# Nanobody substitutions against a DUF4873 domain-containing protein

Target, a DUF4873 domain-containing protein from Acidimicrobiia bacterium: MSYQGYVRVIGEGGNILDVVEASLGAIDHPGHRWGGTMIVWSGGALDGKTMMVDLEVPGSFRAPALILPGPVSGKQRQVSVLGSGDSPFGS

Starting nanobody, numbered sequentially along its chain: QVQLVESGGGLVQAGDSLTLSCAASGRTSGVGTMGWFRQHPGKEREFVASITTSGGETYYADSVKGRFTISRDDVKNMVYLQMNSLKPEDTAVYYCAAWQPLSPSNPGNLKFYWGQGTQVTVSS

The predicted pose of the binder on its target:
Amino acid sequence: MSYQGYVRVIGEGGNILDVVEASLGAIDHPGHRWGGTMIVWSGGALDGKTMMVDLEVPGSFRAPALILPGPVSGKQRQVSVLGSGDSPFGS
Amino acid sequence: QVQLVESGGGLVQAGDSLTLSCAASGRTSGVGTMGWFRQHPGKEREFVASITTSGGETYYADSVKGRFTISRDDVKNMVYLQMNSLKPEDTAVYYCAAWQPLSPSNPGNLKFYWGQGTQVTVSS
């Protein structure tokens, strides 16, 4: 059960912060059953941010997730996603 | 793999400082981020602080900003968490963690490595 594609990243107040390419699936974390990575542009709205967001996978419900900045490669940053609750993909 | 061993936990009083250490060994070259999570009794592990392995960028949960500092010693393969102005609410098991995508072909499957945990107890 996994998802690769674009997601809408929704901030506090319901505003779309960005639309980014994500790779989501099951993760090996005792408190988060799903998560994965997003690739964001350096200098974009999500660059360097540690925050709770909602992720919207197309055709599914918005699911809460913690995002954690990862390493930069070129003009992009890898961002880790620790999802909460039910996964918004795969069924 | 990656093995992580924490040390430095203990019983302290509110307002005290404490430094946690995490020794990393094994195949650490692919790890993108290291950090600390903590687990209060009956709760899920919550993020505390992280540091990237490239660039040394640091990030903190709001509840610890200004009180906790994460740092690395790349030569010794050590990560430290300096905890100042400790509060009873900081009482938890603290886990060192390291994580990366499992592989380039499966980047949606994050691989986490965990230490055994070290107890920090802050009495009032």
């Amino acid at each position: 059960m996994s998802y690769q594609g674009y997601v809408r990243v929704i901030g506090e107040g319901g505003n779309i912060l960005d639309v980014v390419e994500a790779s989501l699936g099951a993760i090996d974390h005792p408190g988060h059953r799903w998560g994965g990575t997003m690739i964001v542009w350096s200098g974009g709205a999500l660059d360097g941010k540690t925050m709770m967001v909602d992720l919207e996978v197309p055709g599914s419900f918005r699911a809460p997730a913690l995002i954690l900045p990862g390493p930069v490669s070129g003009k992009q940053r890898q961002v880790s996603v620790l999802g909460s609750g039910d996964s918004p993909f795969g069924s | 793999q990656v093995q992580l061993v924490e040390s430095g936990g203990g019983l302290v009083q509110a307002g005290d400082s404490l430094t946690l250490s995490c020794a990393a060994s094994g195949r650490t070259s692919g790890v993108g981020t290291m950090g600390w999570f903590r687990q209060h009794p009956g709760k899920e592990r919550e993020f505390v602080a992280s540091i990237t392995t490239s660039g040394g960028e640091t990030y903190y949960a709001d509840s610890v900003k200004g009180r906790f500092t994460i740092s690395r010693d790349d030569v010794k393969n050590m990560v430290y968490l300096q905890m100042n102005s400790l509060k009873p609410e900081d009482t938890a098991v603290y886990y060192c963690a390291a994580w990366q995508p499992l592989s380039p072909s499966n980047p949606g499957n994050l691989k986490f490595y965990w230490g055994q945990g070290t107890q920090v107890t802050v009495s009032s």

All structures and binding changes here are computed predictions, unconfirmed by measurement.

## Histidine in place of Thr33, arginine in place of Pro101 and Ser103

How do these substitutions in the nanobody's CDR1 and CDR3 loops fare?

The variant ranks far worse than the start. His33 rests on target Gly70, which threonine only grazed. Position 101 shifts from target Gln78 to Thr37, while Arg103, like serine, finds no steady partner. Nanobody Pro107 loses its backbone hydrogen bond to Thr37. No single substitution can be blamed.

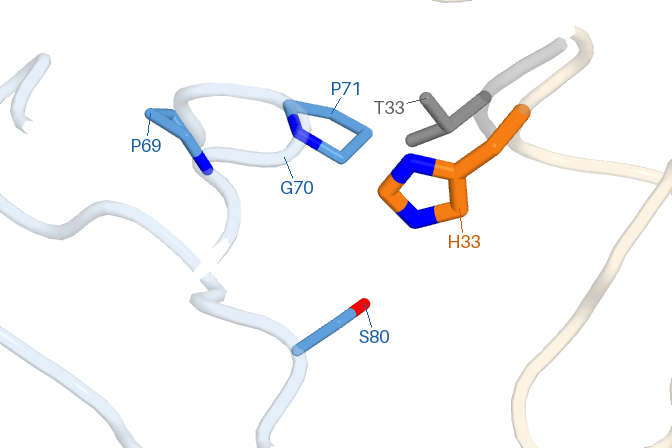
Histidine in place of Thr33 near Pro69, Gly70 and Pro71, with the old side chain gray, the new orange and target residues blue. Only one of the repeated predictions is pictured each time, with dashes for its possible hydrogen bonds; only those that persist from model to model count as bonds in the text.

## Leucine in place of Trp99

What does a smaller hydrophobic residue do here in CDR3?

Computed binding goes down sharply, and the pose becomes uncertain. Tryptophan packs against target Leu68 and hydrogen-bonds to Ser80. Leucine lacks both the broad ring and the side-chain donor, which may explain the drop.

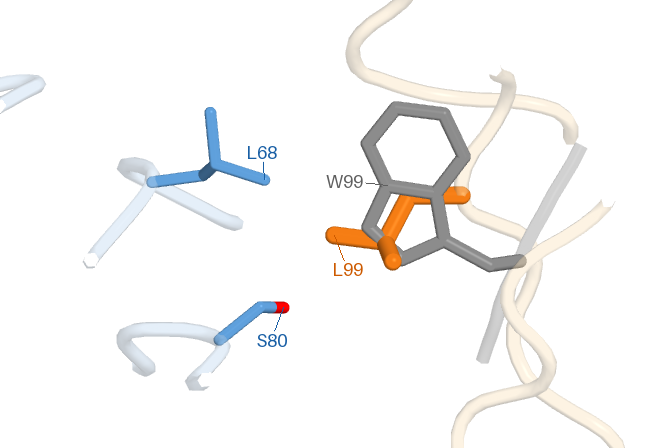
Leucine in place of Trp99, with target Leu68 and Ser80.

## Valine in place of Leu110

What follows from shortening this CDR3 side chain?

The substitution is computed to be strongly unfavorable, with no reliable placement of the nanobody. Leucine lies against target Ile27 and Gly36, and valine may not reach far enough.

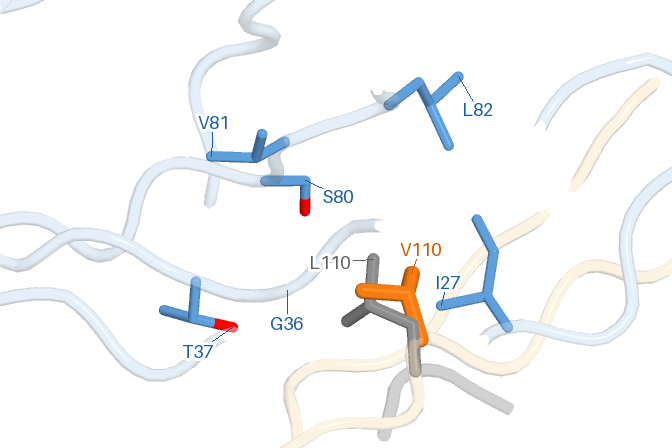
Valine in place of Leu110, near target Ile27, Gly36 and Ser80.

## Glutamine in place of Tyr59, alanine in place of Pro101, tyrosine in place of Phe112

How does this CDR2 and CDR3 combination compare?

It ranks far worse, and its pose is unresolved. Originally, Tyr59 packs on target Gly48 and Pro69 and hydrogen-bonds to Arg77, Pro101 meets Gln78, and Phe112 covers His29 and Leu82. Disturbing any of these could matter.

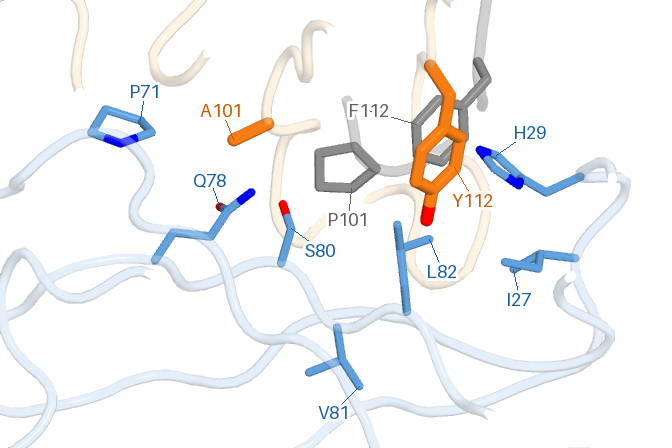
Tyrosine in place of Phe112 and alanine in place of Pro101, near target His29, Gln78 and Leu82.

## Phenylalanine in place of Tyr59 and Asn109, serine in place of Pro107

What happens when CDR2 loses a hydroxyl and CDR3 exchanges two residues?

Computed binding goes up, and this variant becomes the working design. Phe59 still packs on target Gly48 and Pro69 but forfeits the hydrogen bond to Arg77. Ser107 only brushes target Ser23 and lacks proline's backbone bond to Thr37. Asn109 hardly reached target Ala26 and Ile27, whereas Phe109 settles against Ser2, Leu24 and Gly25.

Elsewhere, nanobody Pro101 gains target Thr37, and nanobody Phe47 loses target Leu66. The new aromatic packing plausibly helps, although its effect is not isolated.

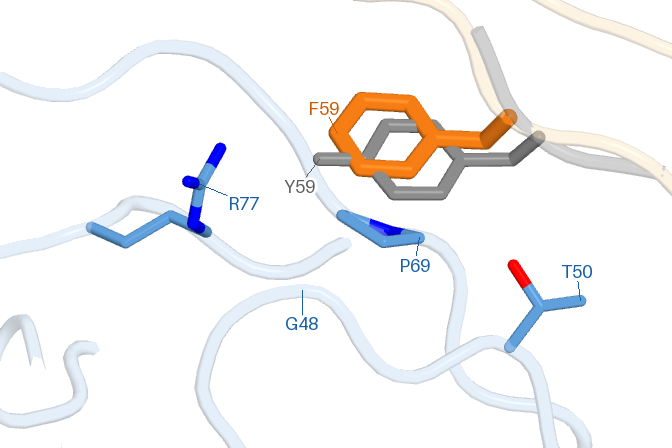
Phenylalanine in place of Tyr59, near target Gly48, Pro69 and Arg77.

## Glycine in place of Thr52

What comes of removing this CDR2 side chain?

The variant ranks worse than the working design. Threonine rests on target Gly70, while glycine makes no lasting contact and may also loosen the loop.

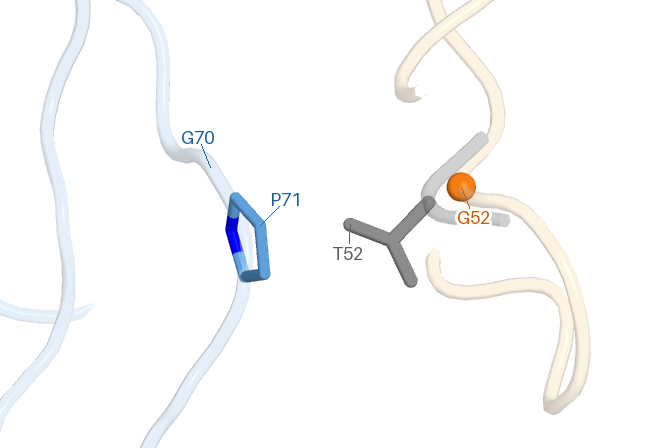
Glycine in place of Thr52, with target Gly70 and Pro71.

## Phenylalanine in place of Leu110

How does an aromatic ring suit this CDR3 position?

Computed binding falls steeply. Phenylalanine retains leucine's current partners, target Gly36 and Ser80, and adds Ile27. Nanobody Leu102 also gains packing on target Ser23 and Gly36 and a backbone hydrogen bond to Thr37. These added contacts do not explain the loss.

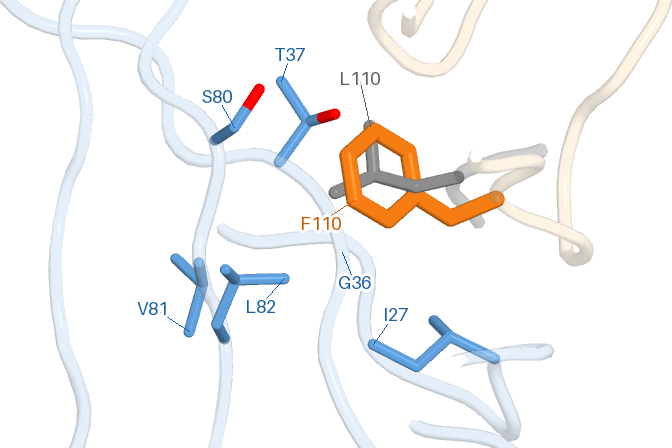
Phenylalanine in place of Leu110, near target Ile27, Gly36 and Ser80.

## Glutamine in place of Asn106

What does lengthening this CDR3 amide do?

Computed binding is essentially unchanged, and the working design keeps asparagine. Neither residue touches the target consistently, which fits the neutral result.

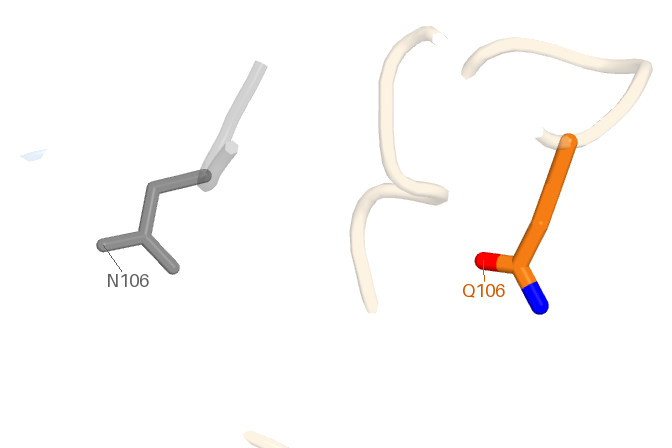
Glutamine in place of Asn106, with the old binder overlaid on the new pose and no target residue close enough to draw.

## Leucine in place of Phe59, glutamine in place of Asn106, tryptophan in place of Phe112

How do these CDR2 and CDR3 substitutions act together?

They are computed to be highly unfavorable, leaving no trustworthy pose. Gln106 alone is neutral, so suspicion falls on replacing Phe59, which covers target Gly48 and Pro69, or Phe112, which covers His29 and Leu82.

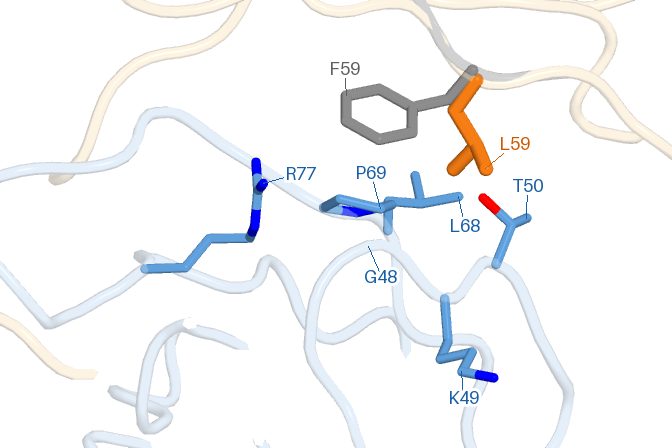
Leucine in place of Phe59, overlaid on the earlier design's pose near target Gly48, Pro69 and Arg77.

## Tryptophan in place of Ser107

What is the effect of a large ring here in CDR3?

The variant ranks worse. Serine skims target Ser23, whereas tryptophan spreads across Glu21, Ala22, Ser23 and Ile39. The wider contact leaves the decline unexplained.

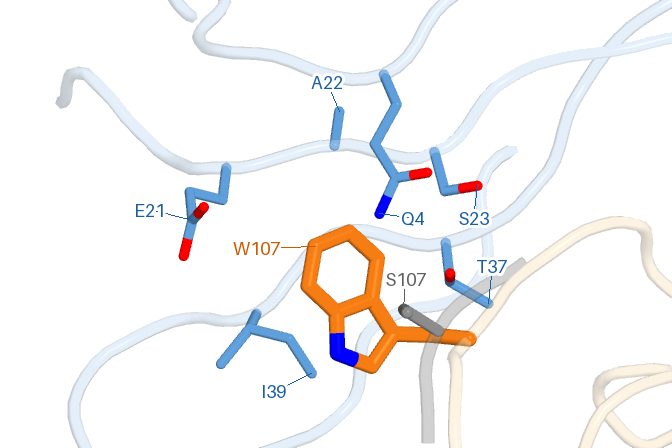
Tryptophan in place of Ser107, with target Glu21, Ala22, Ser23 and Ile39.

## Asparagine in place of Leu110

How does a polar residue of similar size fare at this CDR3 site?

Computed binding drops a long way. Leucine's packing on target Gly36 and Ser80 gives way to glancing contact with Ile27 and Asp28. Alongside valine and phenylalanine, this suggests the site needs both leucine's shape and its nonpolar character.

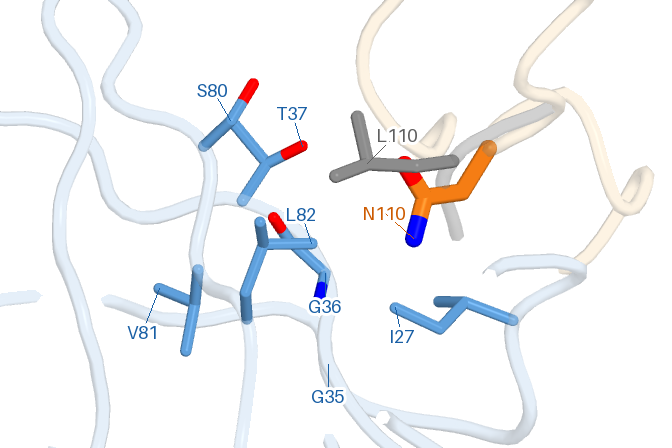
Asparagine in place of Leu110, near target Ile27, Gly36 and Ser80.

## Tryptophan in place of Thr33

What does enlarging this CDR1 residue do?

The substitution is computed to be favorable and joins the working design. Threonine scarcely meets target Gly70 and Pro71. Tryptophan packs along Pro69 to Pro71 and Gln78 to Ser80, and hydrogen-bonds to the backbone at Leu68 and Pro69. Its ring probably fills unused space while supplying a donor, outweighing nanobody Pro101's lost contact with target Gln78.

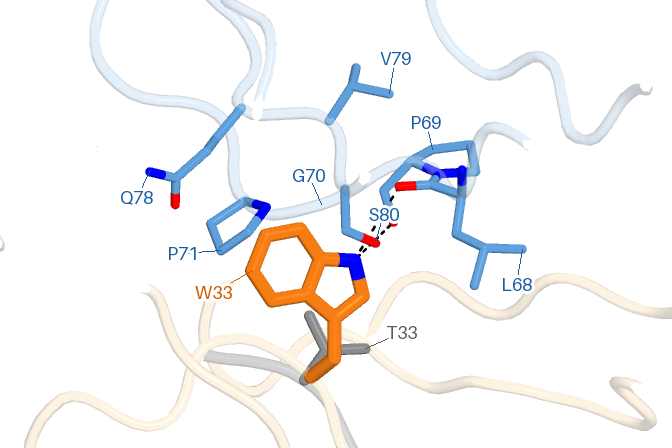
Tryptophan in place of Thr33, with target Leu68 to Pro71 and Gln78 to Ser80.

## Leucine in place of Trp99, with Trp33 present

How does this CDR3 substitution behave in the updated working design?

Again it ranks far worse, with no dependable pose. Nanobody Trp33 also reaches target Leu68 and Ser80, but apparently cannot replace Trp99's packing and hydrogen bond there.

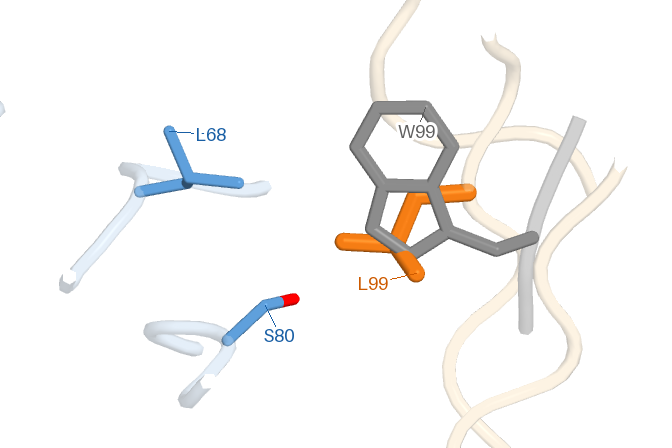
Leucine in place of Trp99, beside target Leu68 and Ser80.

## Leucine in place of Gly108

What happens when this CDR3 position acquires a side chain?

Computed binding goes up, and the working design adopts Leu108. Glycine lightly touches target Ser23, Gly36 and Thr37, whereas leucine packs on Ala26, Ile27 and Asp28. Nanobody Pro104 also gains contact with target Gln4. Added nonpolar packing and a shifted loop may both contribute.

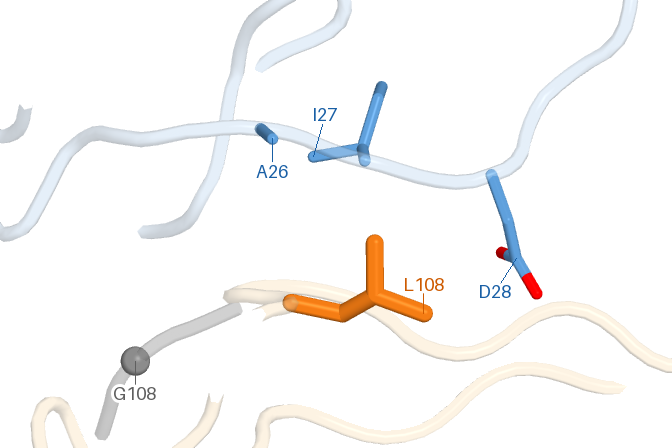
Leucine in place of Gly108 near target Ala26, Ile27 and Asp28, with the old binder overlaid on the new pose.

## Leucine in place of Trp99, serine in place of Pro104, arginine in place of Phe109

Where does this CDR3 combination rank?

It ranks far below the working design, and its placement is doubtful. Replacing Trp99 could suffice, given its earlier results. Also at stake are Pro104's contact with target Gln4 and Phe109's packing on Ser2 and Ser23 to Gly25, plus its backbone hydrogen bond with Ala26.

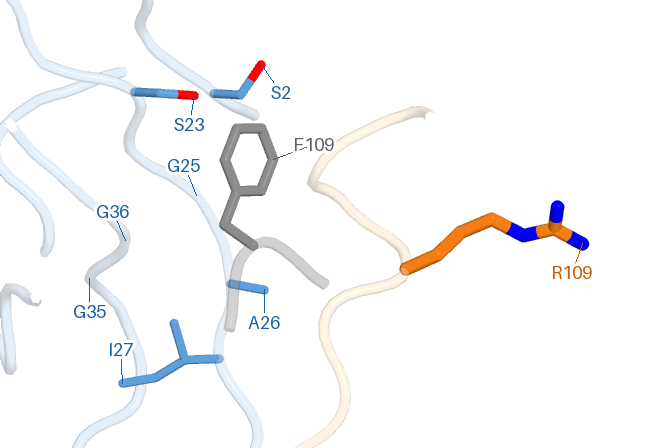
Arginine in place of Phe109, overlaid on the earlier design's pose near target Ser2, Ser23, Gly25 and Ala26.

## Phenylalanine in place of Thr52, valine in place of Leu108, glutamine in place of Leu110

What results from enlarging a CDR2 residue while exchanging these CDR3 leucines?

Computed binding goes down greatly, and no convincing pose emerges. Beforehand, Thr52 packs on target Gly70 and Pro71, Leu108 on Ala26 to Asp28, and Leu110 on Ile27, Gly36 and Ser80. Position 110's sensitivity makes glutamine a likely contributor, but the effects cannot be separated.

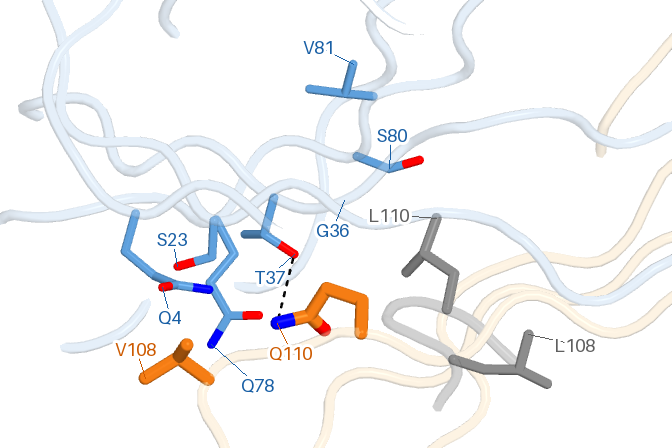
Glutamine in place of Leu110 and valine in place of Leu108, near target Ser23, Gly36 and Ser80.

## What this target wants from a binder

The best design carries Trp33, Phe59, Ser107, Leu108 and Phe109. It ranks far better than the start and has a confidently predicted interface.

Its sequence: QVQLVESGGGLVQAGDSLTLSCAASGRTSGVGWMGWFRQHPGKEREFVASITTSGGETFYADSVKGRFTISRDDVKNMVYLQMNSLKPEDTAVYYCAAWQPLSPSNSLFLKFYWGQGTQVTVSS

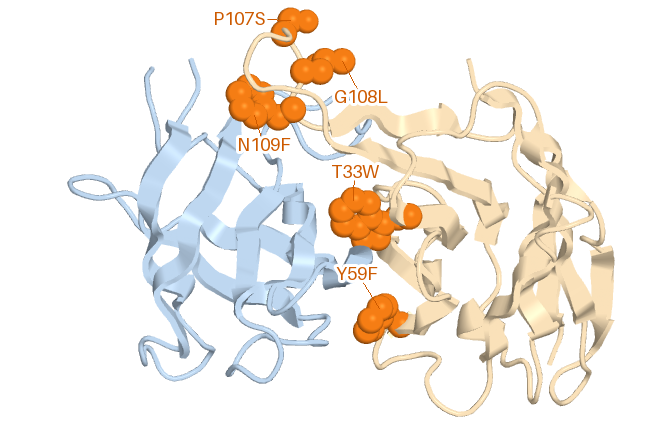
The final complex, with the target pale blue, the nanobody pale orange and side chains differing from the start as orange spheres.

The predictions favor tryptophans at nanobody positions 33 and 99, combining packing with hydrogen bonds around target Leu68 to Pro71 and Ser80. They also favor leucines at 108 and 110 around target Ile27, and threonine over glycine at 52. Phenylalanines at nanobody 59, 109 and 112 appear well suited, although none is tested alone.

Untested nanobody residues complete the modelled interface. Glu57 and Lys111 form salt bridges with target Arg77 and Asp28, respectively, while framework Phe37, Arg45, Phe47 and Trp114 add packing.

In the nanobody, the predictions argue against leucine at 99, tryptophan at 107, and shorter, aromatic or polar replacements for Leu110. Extra contact alone does not ensure better computed binding.